# Comparing antibody variants against thioredoxin

The target is thioredoxin, a small redox protein: MRELTLYNEDNFREIERHEGVAVVRFSAPWCPPCQMSEDIFNHFAEQIESDIKVGKVNVDLAPVLTTKYEIWGMPSVLMFKDGQLVQRIPGVKSAGFYQQALLELKKGQ

The starting binder is an antibody Fv: VH: QVQLVQSGAEVKKPGASVKVSCKASGYTSSNDFIHWVRQAPGQGLEWMGYIHLEVGITKYHQNFKDRVTMTRDTSISTAYMELSRLRSDDTAVYYCARTTTYYIPGIRYEYWGQGTTVTVSS VL: DIVMSQSPSSLSASVGDRVTITCKSSQSLLVSGSSRNFLAWYQQKPGKSPKLLIYWASTRASGVPDRFSGSGSGTDFTLTISSLQPEDFATYYCQQNNEIWTFGQGTKLEIK

Structure prediction before any mutation:
């Protein structure tokens, strides 16, 4: 079972300095679609390579990150390559959608 | 404007099945939750379950789990609820309700269909 | 198995009255780490779909008049109509909505 790191302003540099791929979900505990979709994202996270960083941000506890990455709706899944934001996926998607987005990102597209 | 338009009234015999449709118009969405709620004559609201349109994942209330099937056709923005082995106490108005998978503060997300009357009688 | 219980089952009142409807949940609806509760109130008139009035226990939905207010936290919640209008005669439902939905049995508000 894969543990998801909780990121905030104190440790998000781990994503921004990572050479490789990272996937981060922004959400809030009071957000209904966030609650209804957590299992979908966790299922996706369990199926990907262990060298990919996967984590989550609670927007109430990370207002600077929320502003920096322009999170105006939730849930939002952001994908990083070599510390750079390259994909923004608003709302809930299937595990297959996330997997396909990840494959395209790894190819450098 | 987003509207949910449900299929027309149905009259069924006990033991039959009914399939009610719920189509989003004015906007195509494959990324919403559709809840189904029924109301027997003179009675309260009874939640039956939901389907996630994009993913197809469902959750059913335990009272319906062995008789209800919720499906969707994303190409026409339509959700379906099928209830099998109908009984007279399944006579009710069946509503669909749309909620968003993407919460934005200050935006209205919840929309209801007009309801579909299903009458089960001999 | 969350149970939602409303009180009273029916209520007669006059235009201009202040009306209070209560709702009790068998489990706490308070969101962990938040002051919000997964509790909503709906209004339904005969032959019409339910209309969302209040969500998160106390937040009025868009277009809902100021005379409607919600309060409470945890297991005990209240809907208040401060000065009843003719169009407010309807049935009112509370609802827990943490992923699944559970409705209270309803409170019918009738003109006296």
């Amino acid at each position: 079972m894969r543990e998801l790191t909780l990121y905030n302003e104190d440790n998000f540099r781990e994503i921004e300095r990572h050479e490789g791929v990272a996937v981060v979900r922004f959400s809030a505990p009071w957000c209904p679609p966030c609650q209804m979709s957590e299992d979908i994202f966790n299922h996706f996270a369990e199926q990907i390579e262990s060298d990919i960083k996967v984590g989550k941000v609670n927007v109430d506890l990370a207002p600077v990150l929320t502003t920096k990455y322009e999170i105006w709706g939730m849930p939002s899944v952001l994908m990083f390559k070599d510390g750079q934001l390259v994909q923004r996926i608003p709302g809930v998607k299937s595990a297959g959608f996330y997997q396909q987005a990840l494959l395209e990102l790894k190819k450098g597209q | 404007q987003v509207q949910l338009v449900q299929s027309g009234a149905e009259v069924k015999k006990p033991g039959a099945s009914v399939k009610v449709s719920c189509k989003a118009s004015g906007y195509t969405s494959s990324n919403d939750f559709i809840h189904w709620v029924r109301q027997a004559p003179g009675q309260g609201l009874e939640w039956m379950g939901y389907i996630h349109l994009e993913v197809g994942i469902t959750k059913y209330h335990q009272n319906f789990k062995d008789r209800v099937t919720m499906t969707r056709d994303t190409s026409i923005s339509t959700a379906y609820m099928e209830l099998s082995r109908l009984r007279s106490d399944d006579t009710a108005v069946y509503y669909c309700a749309r909620t968003t998978t993407y919460y934005i503060p200050g935006i209205r997300y919840e929309y209801w269909g007009q309801g579909t009357t299903v009458t089960v009688s001999s | 198995d969350i149970v939602m219980s409303q009180s009273p089952s029916s209520l007669s009142a006059s235009v201009g009255d202040r009306v209070t409807i209560t709702c009790k949940s068998s489990q706490s609806l308070l969101v962990s780490g938040s002051s919000r509760n997964f509790l909503a109130w709906y209004q339904q008139k005969p032959g019409k779909s339910p209309k969302l009035l209040i969500y998160w226990a106390s937040t009025r939905a868009s277009g809902v008049p100021d005379r409607f207010s919600g309060s409470g936290s945890g297991t005990d919640f209240t809907l208040t109509i401060s000065s009843l209008q003719p169009e407010d005669f309807a049935t009112y439902y509370c609802q827990q909505n943490n992923e699944i939905w559970t409705f209270g049995q309803g409170t019918k508000l009738e003109i006296k």

HC and LC mark the binder's heavy- and light-chain residues, numbered sequentially along each chain; residues without either label belong to thioredoxin. All structures and binding effects here come from computer modelling, and none has been measured.

The site spans the target's P29–M36 stretch, nearby I40, and the G73–P75 and P90–S94 segments. It offers nonpolar side chains for packing and exposed loop backbone for hydrogen bonds. Each round edits the template, meaning the best design so far.

## Round 1: HC N31W

What happens when HC N31W puts a tryptophan in CDR-H1? The variant underperforms in silico and is set aside. The asparagine hydrogen-bonds to the backbone of target V92, whereas the tryptophan variant has no reliable placement on the target. A bulky indole may fit poorly where a small amide approaches the main chain.

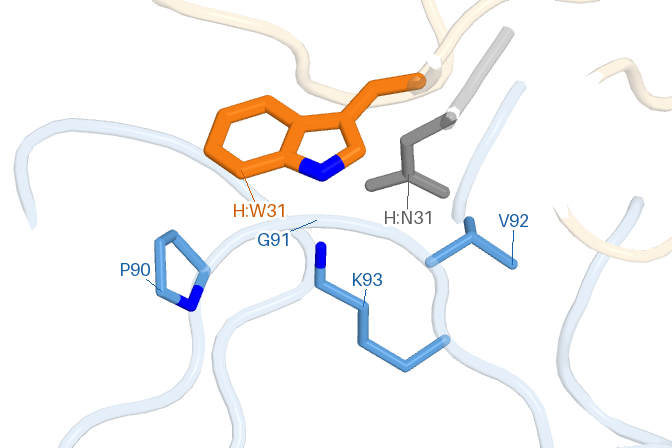
HC N31W beside target P90, G91, V92 and K93, with the old side chain gray, the new one orange and target residues blue. The close-ups each come from a single predicted structure, whose polar contacts are dashed; some don't hold up in repeat predictions, and the text doesn't count them.

## Round 2: HC I57V

Does shortening a CDR-H2 side chain with HC I57V matter? The edit is predicted to be tolerated, without gain, so the template stays. Isoleucine rests against target I40, while valine finds no lasting partner. LC W56 also loses its hydrogen bond to the W30 backbone, so neither contact seems decisive here.

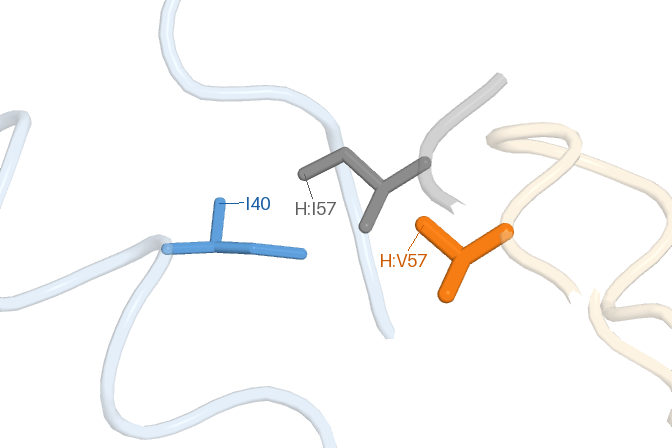
HC I57V with target I40.

## Round 3: HC Y50D

How does HC Y50D, an acid in place of a CDR-H2 ring, fare? It is predicted to boost binding and becomes the template. Tyrosine lies against target M36; aspartate has no consistent contact, and the antibody shifts.

HC S30 now hydrogen-bonds to the P90 backbone and meets K93, and HC N31 reaches P33. Meanwhile HC V55, HC I57 and HC T101 stop packing against S94, I40 and V92, respectively. The benefit may come from letting the whole antibody settle differently.

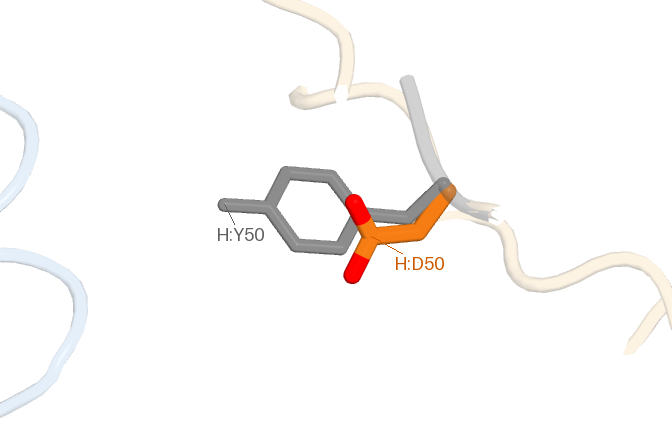
HC Y50D, with the old binder overlaid on the new pose and no target residue near enough to draw.

## Round 4: HC N31F/Y102F and LC R36K

What do HC N31F/Y102F and LC R36K do together across CDR-H1, CDR-H3 and CDR-L1? The variant is predicted to bind far more weakly and is dropped. In the template, HC N31 touches P33 and G91 and hydrogen-bonds to the M74 backbone, while HC Y102 only grazes G73, and LC R36 grazes W30.

The variant's placement is uncertain. Phenylalanine cannot reproduce an amide's hydrogen bond, but the loss cannot be assigned to any single edit.

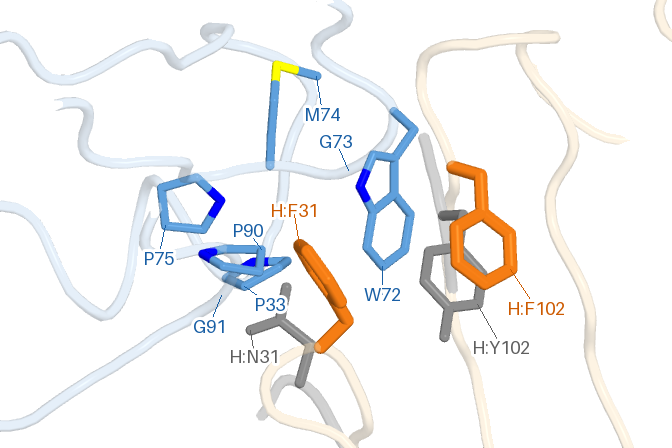
HC N31F/Y102F among target P33, W72–P75, P90 and G91.

## Round 5: HC Y103M

What follows when HC Y103M trades a CDR-H3 ring for a flexible chain? The edit is predicted to be severely damaging, and tyrosine stays. Its ring nestles among target W30, C31, P32, P33 and M74; with methionine, no dependable pose emerges. Hydrophobicity alone seems insufficient on a surface whose tryptophan and prolines suit a flat partner.

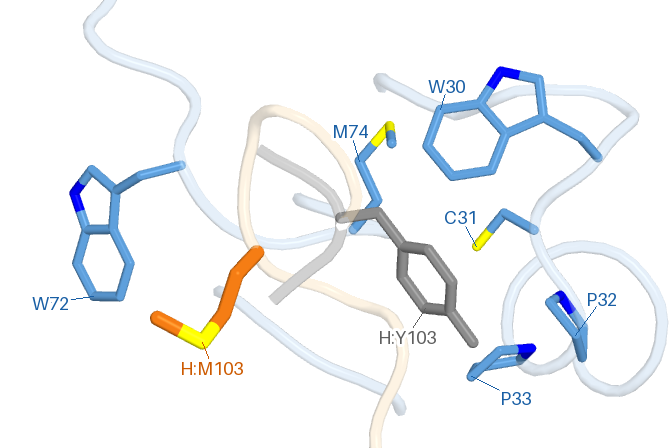
HC Y103M with target W30–P33, W72 and M74.

## Round 6: HC S30R

How does CDR-H1 respond to the long, charged side chain of HC S30R? Predicted binding diminishes sharply, so the template holds. Serine hydrogen-bonds to the P90 backbone, pairs its own backbone with that of V92 and touches K93. Arginine may be too large for so close an approach, although its complex is too uncertain to confirm this.

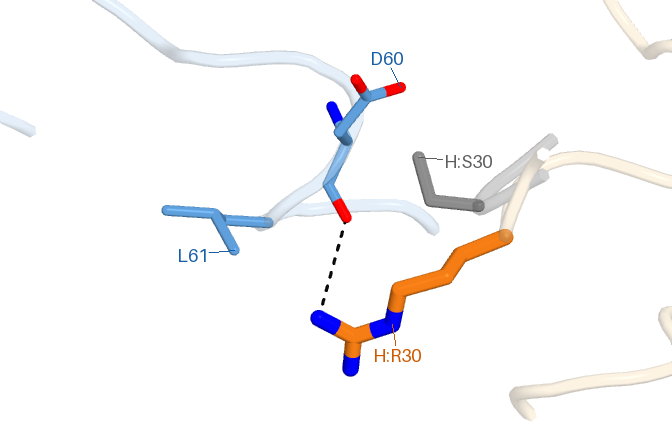
HC S30R near target D60 and L61, with the old binder overlaid on the new pose.

## Round 7: LC F38W

What does enlarging a CDR-L1 ring with LC F38W do? This variant outperforms the template in silico and replaces it. Phenylalanine contacts target W30, while tryptophan reaches both W30 and Q35, suggesting that the broader ring covers this patch more fully.

HC F33 gains packing with P32, LC V31 with P29 and LC W56 with W30. In exchange, HC S30 gives up its P90 hydrogen bond and K93 contact, and HC Y103 leaves C31.

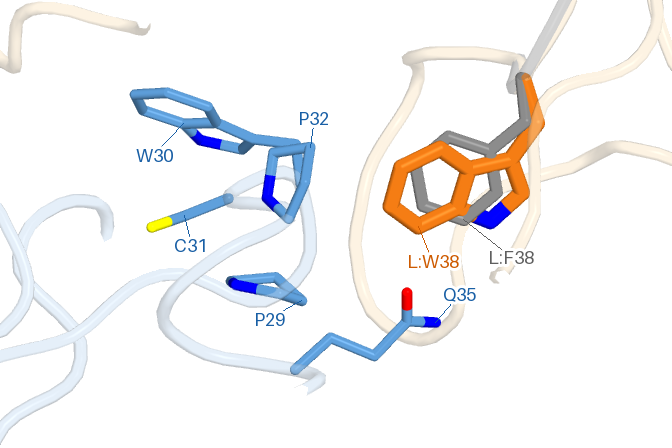
LC F38W with target P29–P32 and Q35, the old binder overlaid on the new pose.

## Round 8: HC D50Y

What if HC D50Y now restores the CDR-H2 tyrosine? The variant is predicted to bind worse, and aspartate stays. Tyrosine regains the M36 contact that aspartate lacks, but the antibody moves. HC F33 trades P32 for V92 and HC T101 bonds to the V92 backbone, while HC H52 loses M36 and HC E54 loses K93. In both directions, the comparison favors the residue that lacks a steady contact of its own.

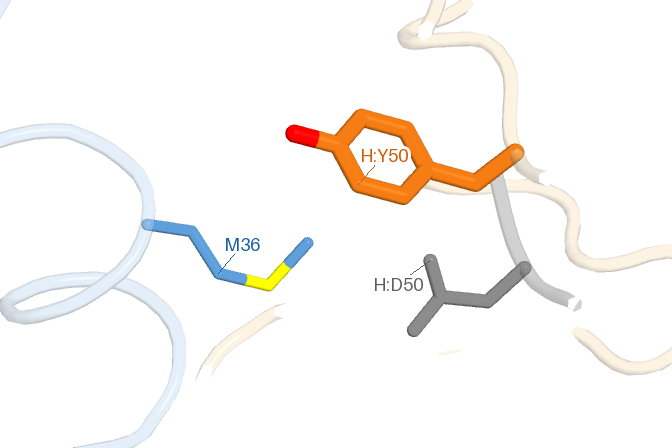
HC D50Y with target M36.

## Round 9: HC L53P and LC G33D/R36K

How does HC L53P in CDR-H2 combine with LC G33D/R36K in CDR-L1? The set is predicted to be advantageous and is carried forward. HC P53 brushes V92, where leucine has no stable contact. LC D33 skims P29 as glycine does, and LC K36 lies against W30 as arginine does.

The larger changes come with a shift in pose. HC T101 gains a backbone hydrogen bond with V92, HC F33 moves from P32 to V92, and HC H52 leaves V92. HC E54 exchanges a K93 salt bridge for packing against S94. Proline might reshape its loop, but no edit's share is isolated.

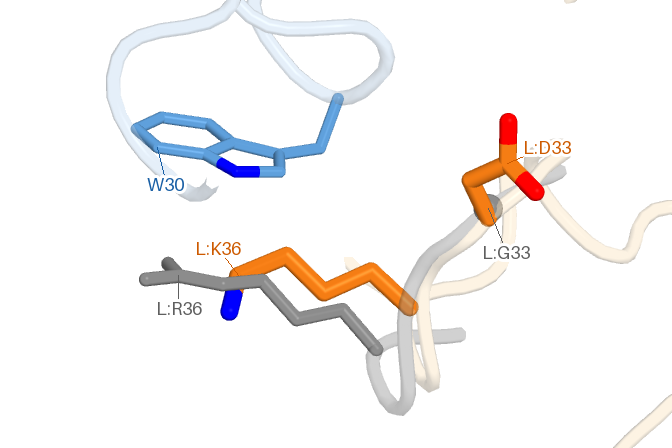
LC G33D/R36K with target W30.

## Round 10: HC Y103M

How does HC Y103M fare in this template? It underperforms heavily in silico and is discarded. Tyrosine now sits against W30 and P33, with its backbone hydrogen-bonded to that of M74, and the methionine variant again cannot be placed reliably. Methionine has the same backbone groups, so the ring may be what holds them in position.

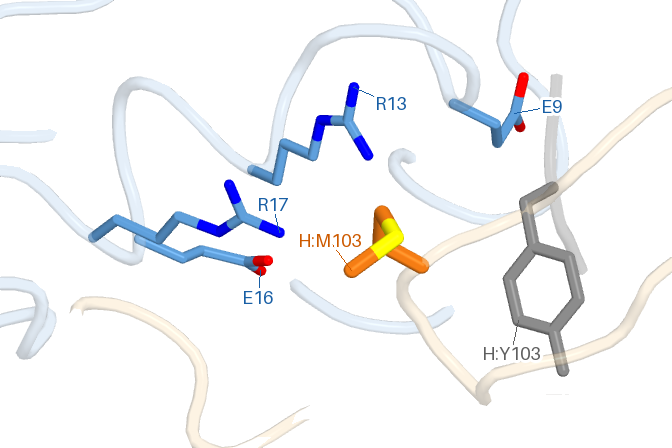
HC Y103M near target E9, R13, E16 and R17, with the old binder overlaid on the new pose.

## Round 11: HC Y102S

What about HC Y102S, next door in CDR-H3? It is predicted to diminish binding greatly, leaving the template unchanged. Tyrosine spans target G73, M74, P90 and G91, whereas serine yields no convincing complex. Serine keeps a hydroxyl but probably lacks the reach and surface to bridge these segments.

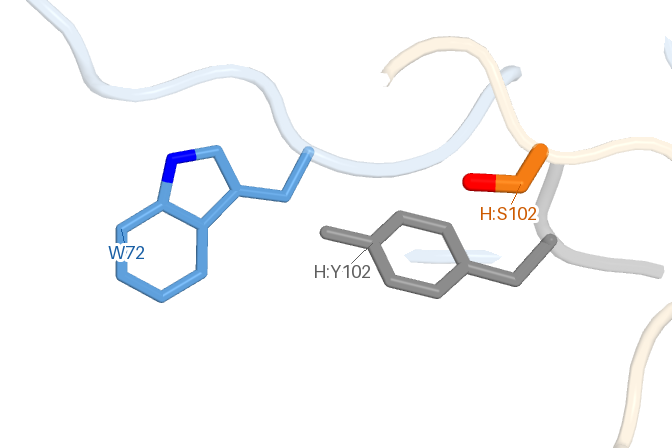
HC Y102S near target W72, with the old binder overlaid on the new pose.

## Round 12: HC T101G and LC S32K/E99L

What comes of editing CDR-H3, CDR-L1 and CDR-L3 with HC T101G and LC S32K/E99L? The combination is predicted to bind much worse and is not kept. HC T101 packs against V92 and bonds to its backbone; glycine merely brushes P33, M74 and P75. LC L99 still touches Q35 but lacks the hydrogen bond that the glutamate's backbone makes to it. LC K32, like serine, only grazes P29.

A looser CDR-H3 and the lost hydrogen bonds could both contribute, but their effects cannot be separated.

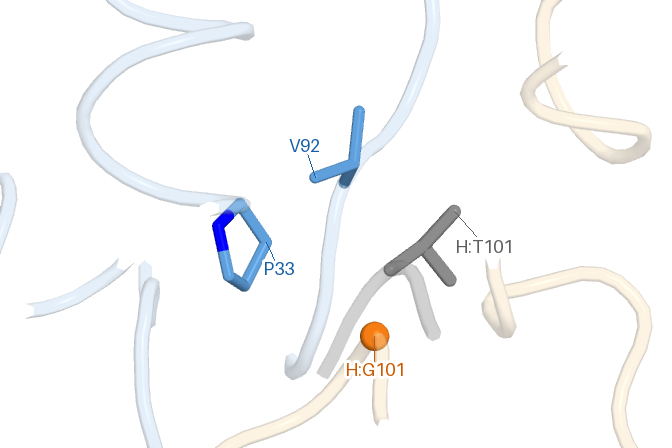
HC T101G with target P33 and V92.

## Round 13: HC E54S

What changes when HC E54S makes a CDR-H2 acid small and neutral? Much weaker binding is predicted, so glutamate remains. It rests against target S94, while the serine variant has no trustworthy pose. That modest contact does not explain so large an effect.

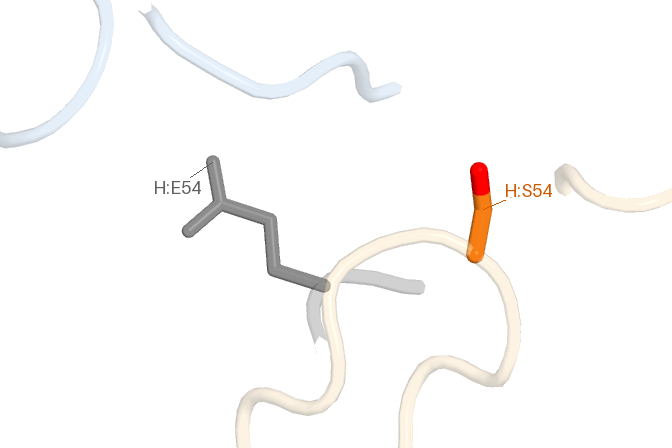
HC E54S, with the old binder overlaid on the new pose and no target residue near enough to draw.

## Round 14: HC Y103T

How does a short, branched side chain behave in CDR-H3, as in HC Y103T? The edit is predicted to be highly damaging and is left out. Tyrosine's packing with W30 and P33 and its backbone bond to M74 give way to an uncertain arrangement. Together with methionine, this suggests a need for the aromatic ring.

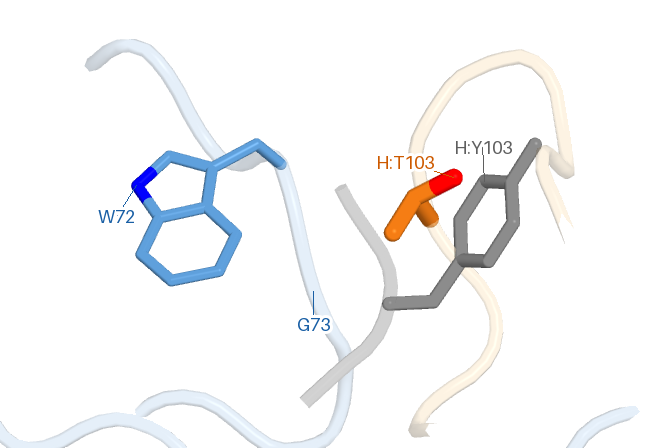
HC Y103T near target W72 and G73, with the old binder overlaid on the new pose.

## Round 15: LC S32D

Does adding negative charge to CDR-L1 with LC S32D make a difference? Predicted binding is about the same, and the template keeps serine. Either residue makes only glancing contact with target P29, which suggests that this position at the rim has room for a small acid.

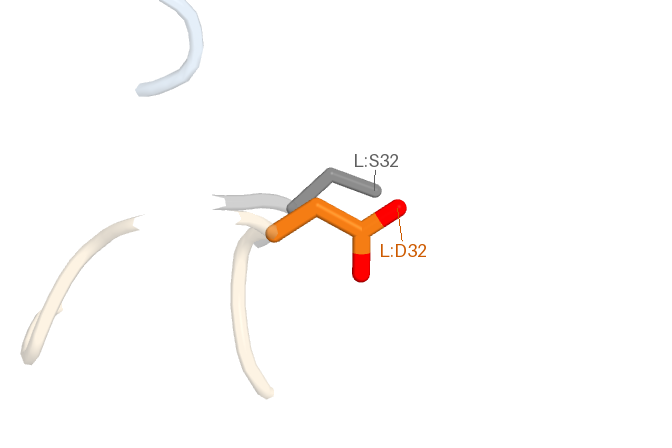
LC S32D, with no target residue near enough to draw.

## Round 16: HC T101Y

What does another CDR-H3 ring, from HC T101Y, bring? The variant underperforms in silico, so threonine stays. Tyrosine meets P32 and P33, giving up threonine's packing and backbone bond with V92. As the antibody shifts, HC N31 gains a bond to the M74 backbone, but HC F33 leaves V92, HC E54 leaves S94 and HC Y102 leaves G73. The extra bulk appears to draw the binder away from the V92 loop.

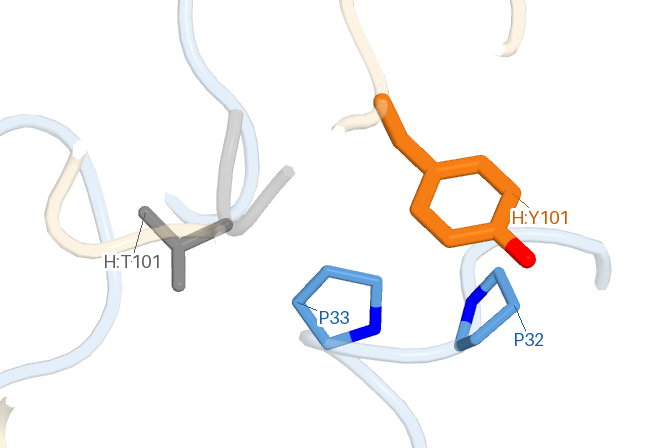
HC T101Y with target P32 and P33, the old binder overlaid on the new pose.

## The best design and what thioredoxin favors

The best design overall is the round 9 template, carrying HC Y50D/L53P and LC G33D/R36K/F38W. It is predicted to bind far more tightly than the starting antibody, and its interface is modelled with confidence.

Its sequence is: VH: QVQLVQSGAEVKKPGASVKVSCKASGYTSSNDFIHWVRQAPGQGLEWMGDIHPEVGITKYHQNFKDRVTMTRDTSISTAYMELSRLRSDDTAVYYCARTTTYYIPGIRYEYWGQGTTVTVSS VL: DIVMSQSPSSLSASVGDRVTITCKSSQSLLVSDSSKNWLAWYQQKPGKSPKLLIYWASTRASGVPDRFSGSGSGTDFTLTISSLQPEDFATYYCQQNNEIWTFGQGTKLEIK

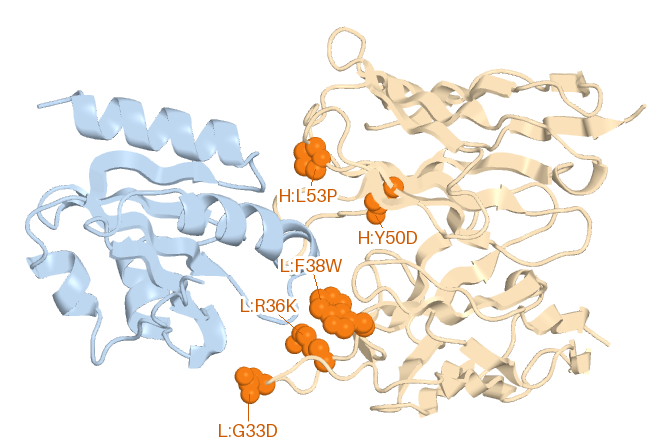
The whole final complex, with thioredoxin pale blue, the binder pale orange and side chains that differ from the start as orange spheres.

The predictions favor aromatic rings at the heart of the interface: HC Y103 against W30 and P33, and HC Y102 between G73–M74 and P90–G91. Tryptophan is preferred to phenylalanine at LC 38, where it covers P29, W30, P32 and Q35. Backbone pairing accompanies this packing, linking HC Y103 to M74 and the compact HC T101 to V92.

Around that core, HC F33 meets P33, M36 and V92, while LC V31, LC K36 and LC W56 gather around W30. LC N98 and the backbone of LC E99 hydrogen-bond to Q35. In CDR-H2, the predictions prefer aspartate to tyrosine at HC 50 and glutamate to serine at HC 54, though direct contacts explain little of either preference. HC P53, LC D33 and LC K36 are supported only as a group.

Modest edits at HC 57 and LC 32 appear tolerated. The predictions argue against removing either contacting CDR-H3 ring, and against bulky side chains at HC 30, HC 31 or HC 101, where small polar residues can approach the target's backbone.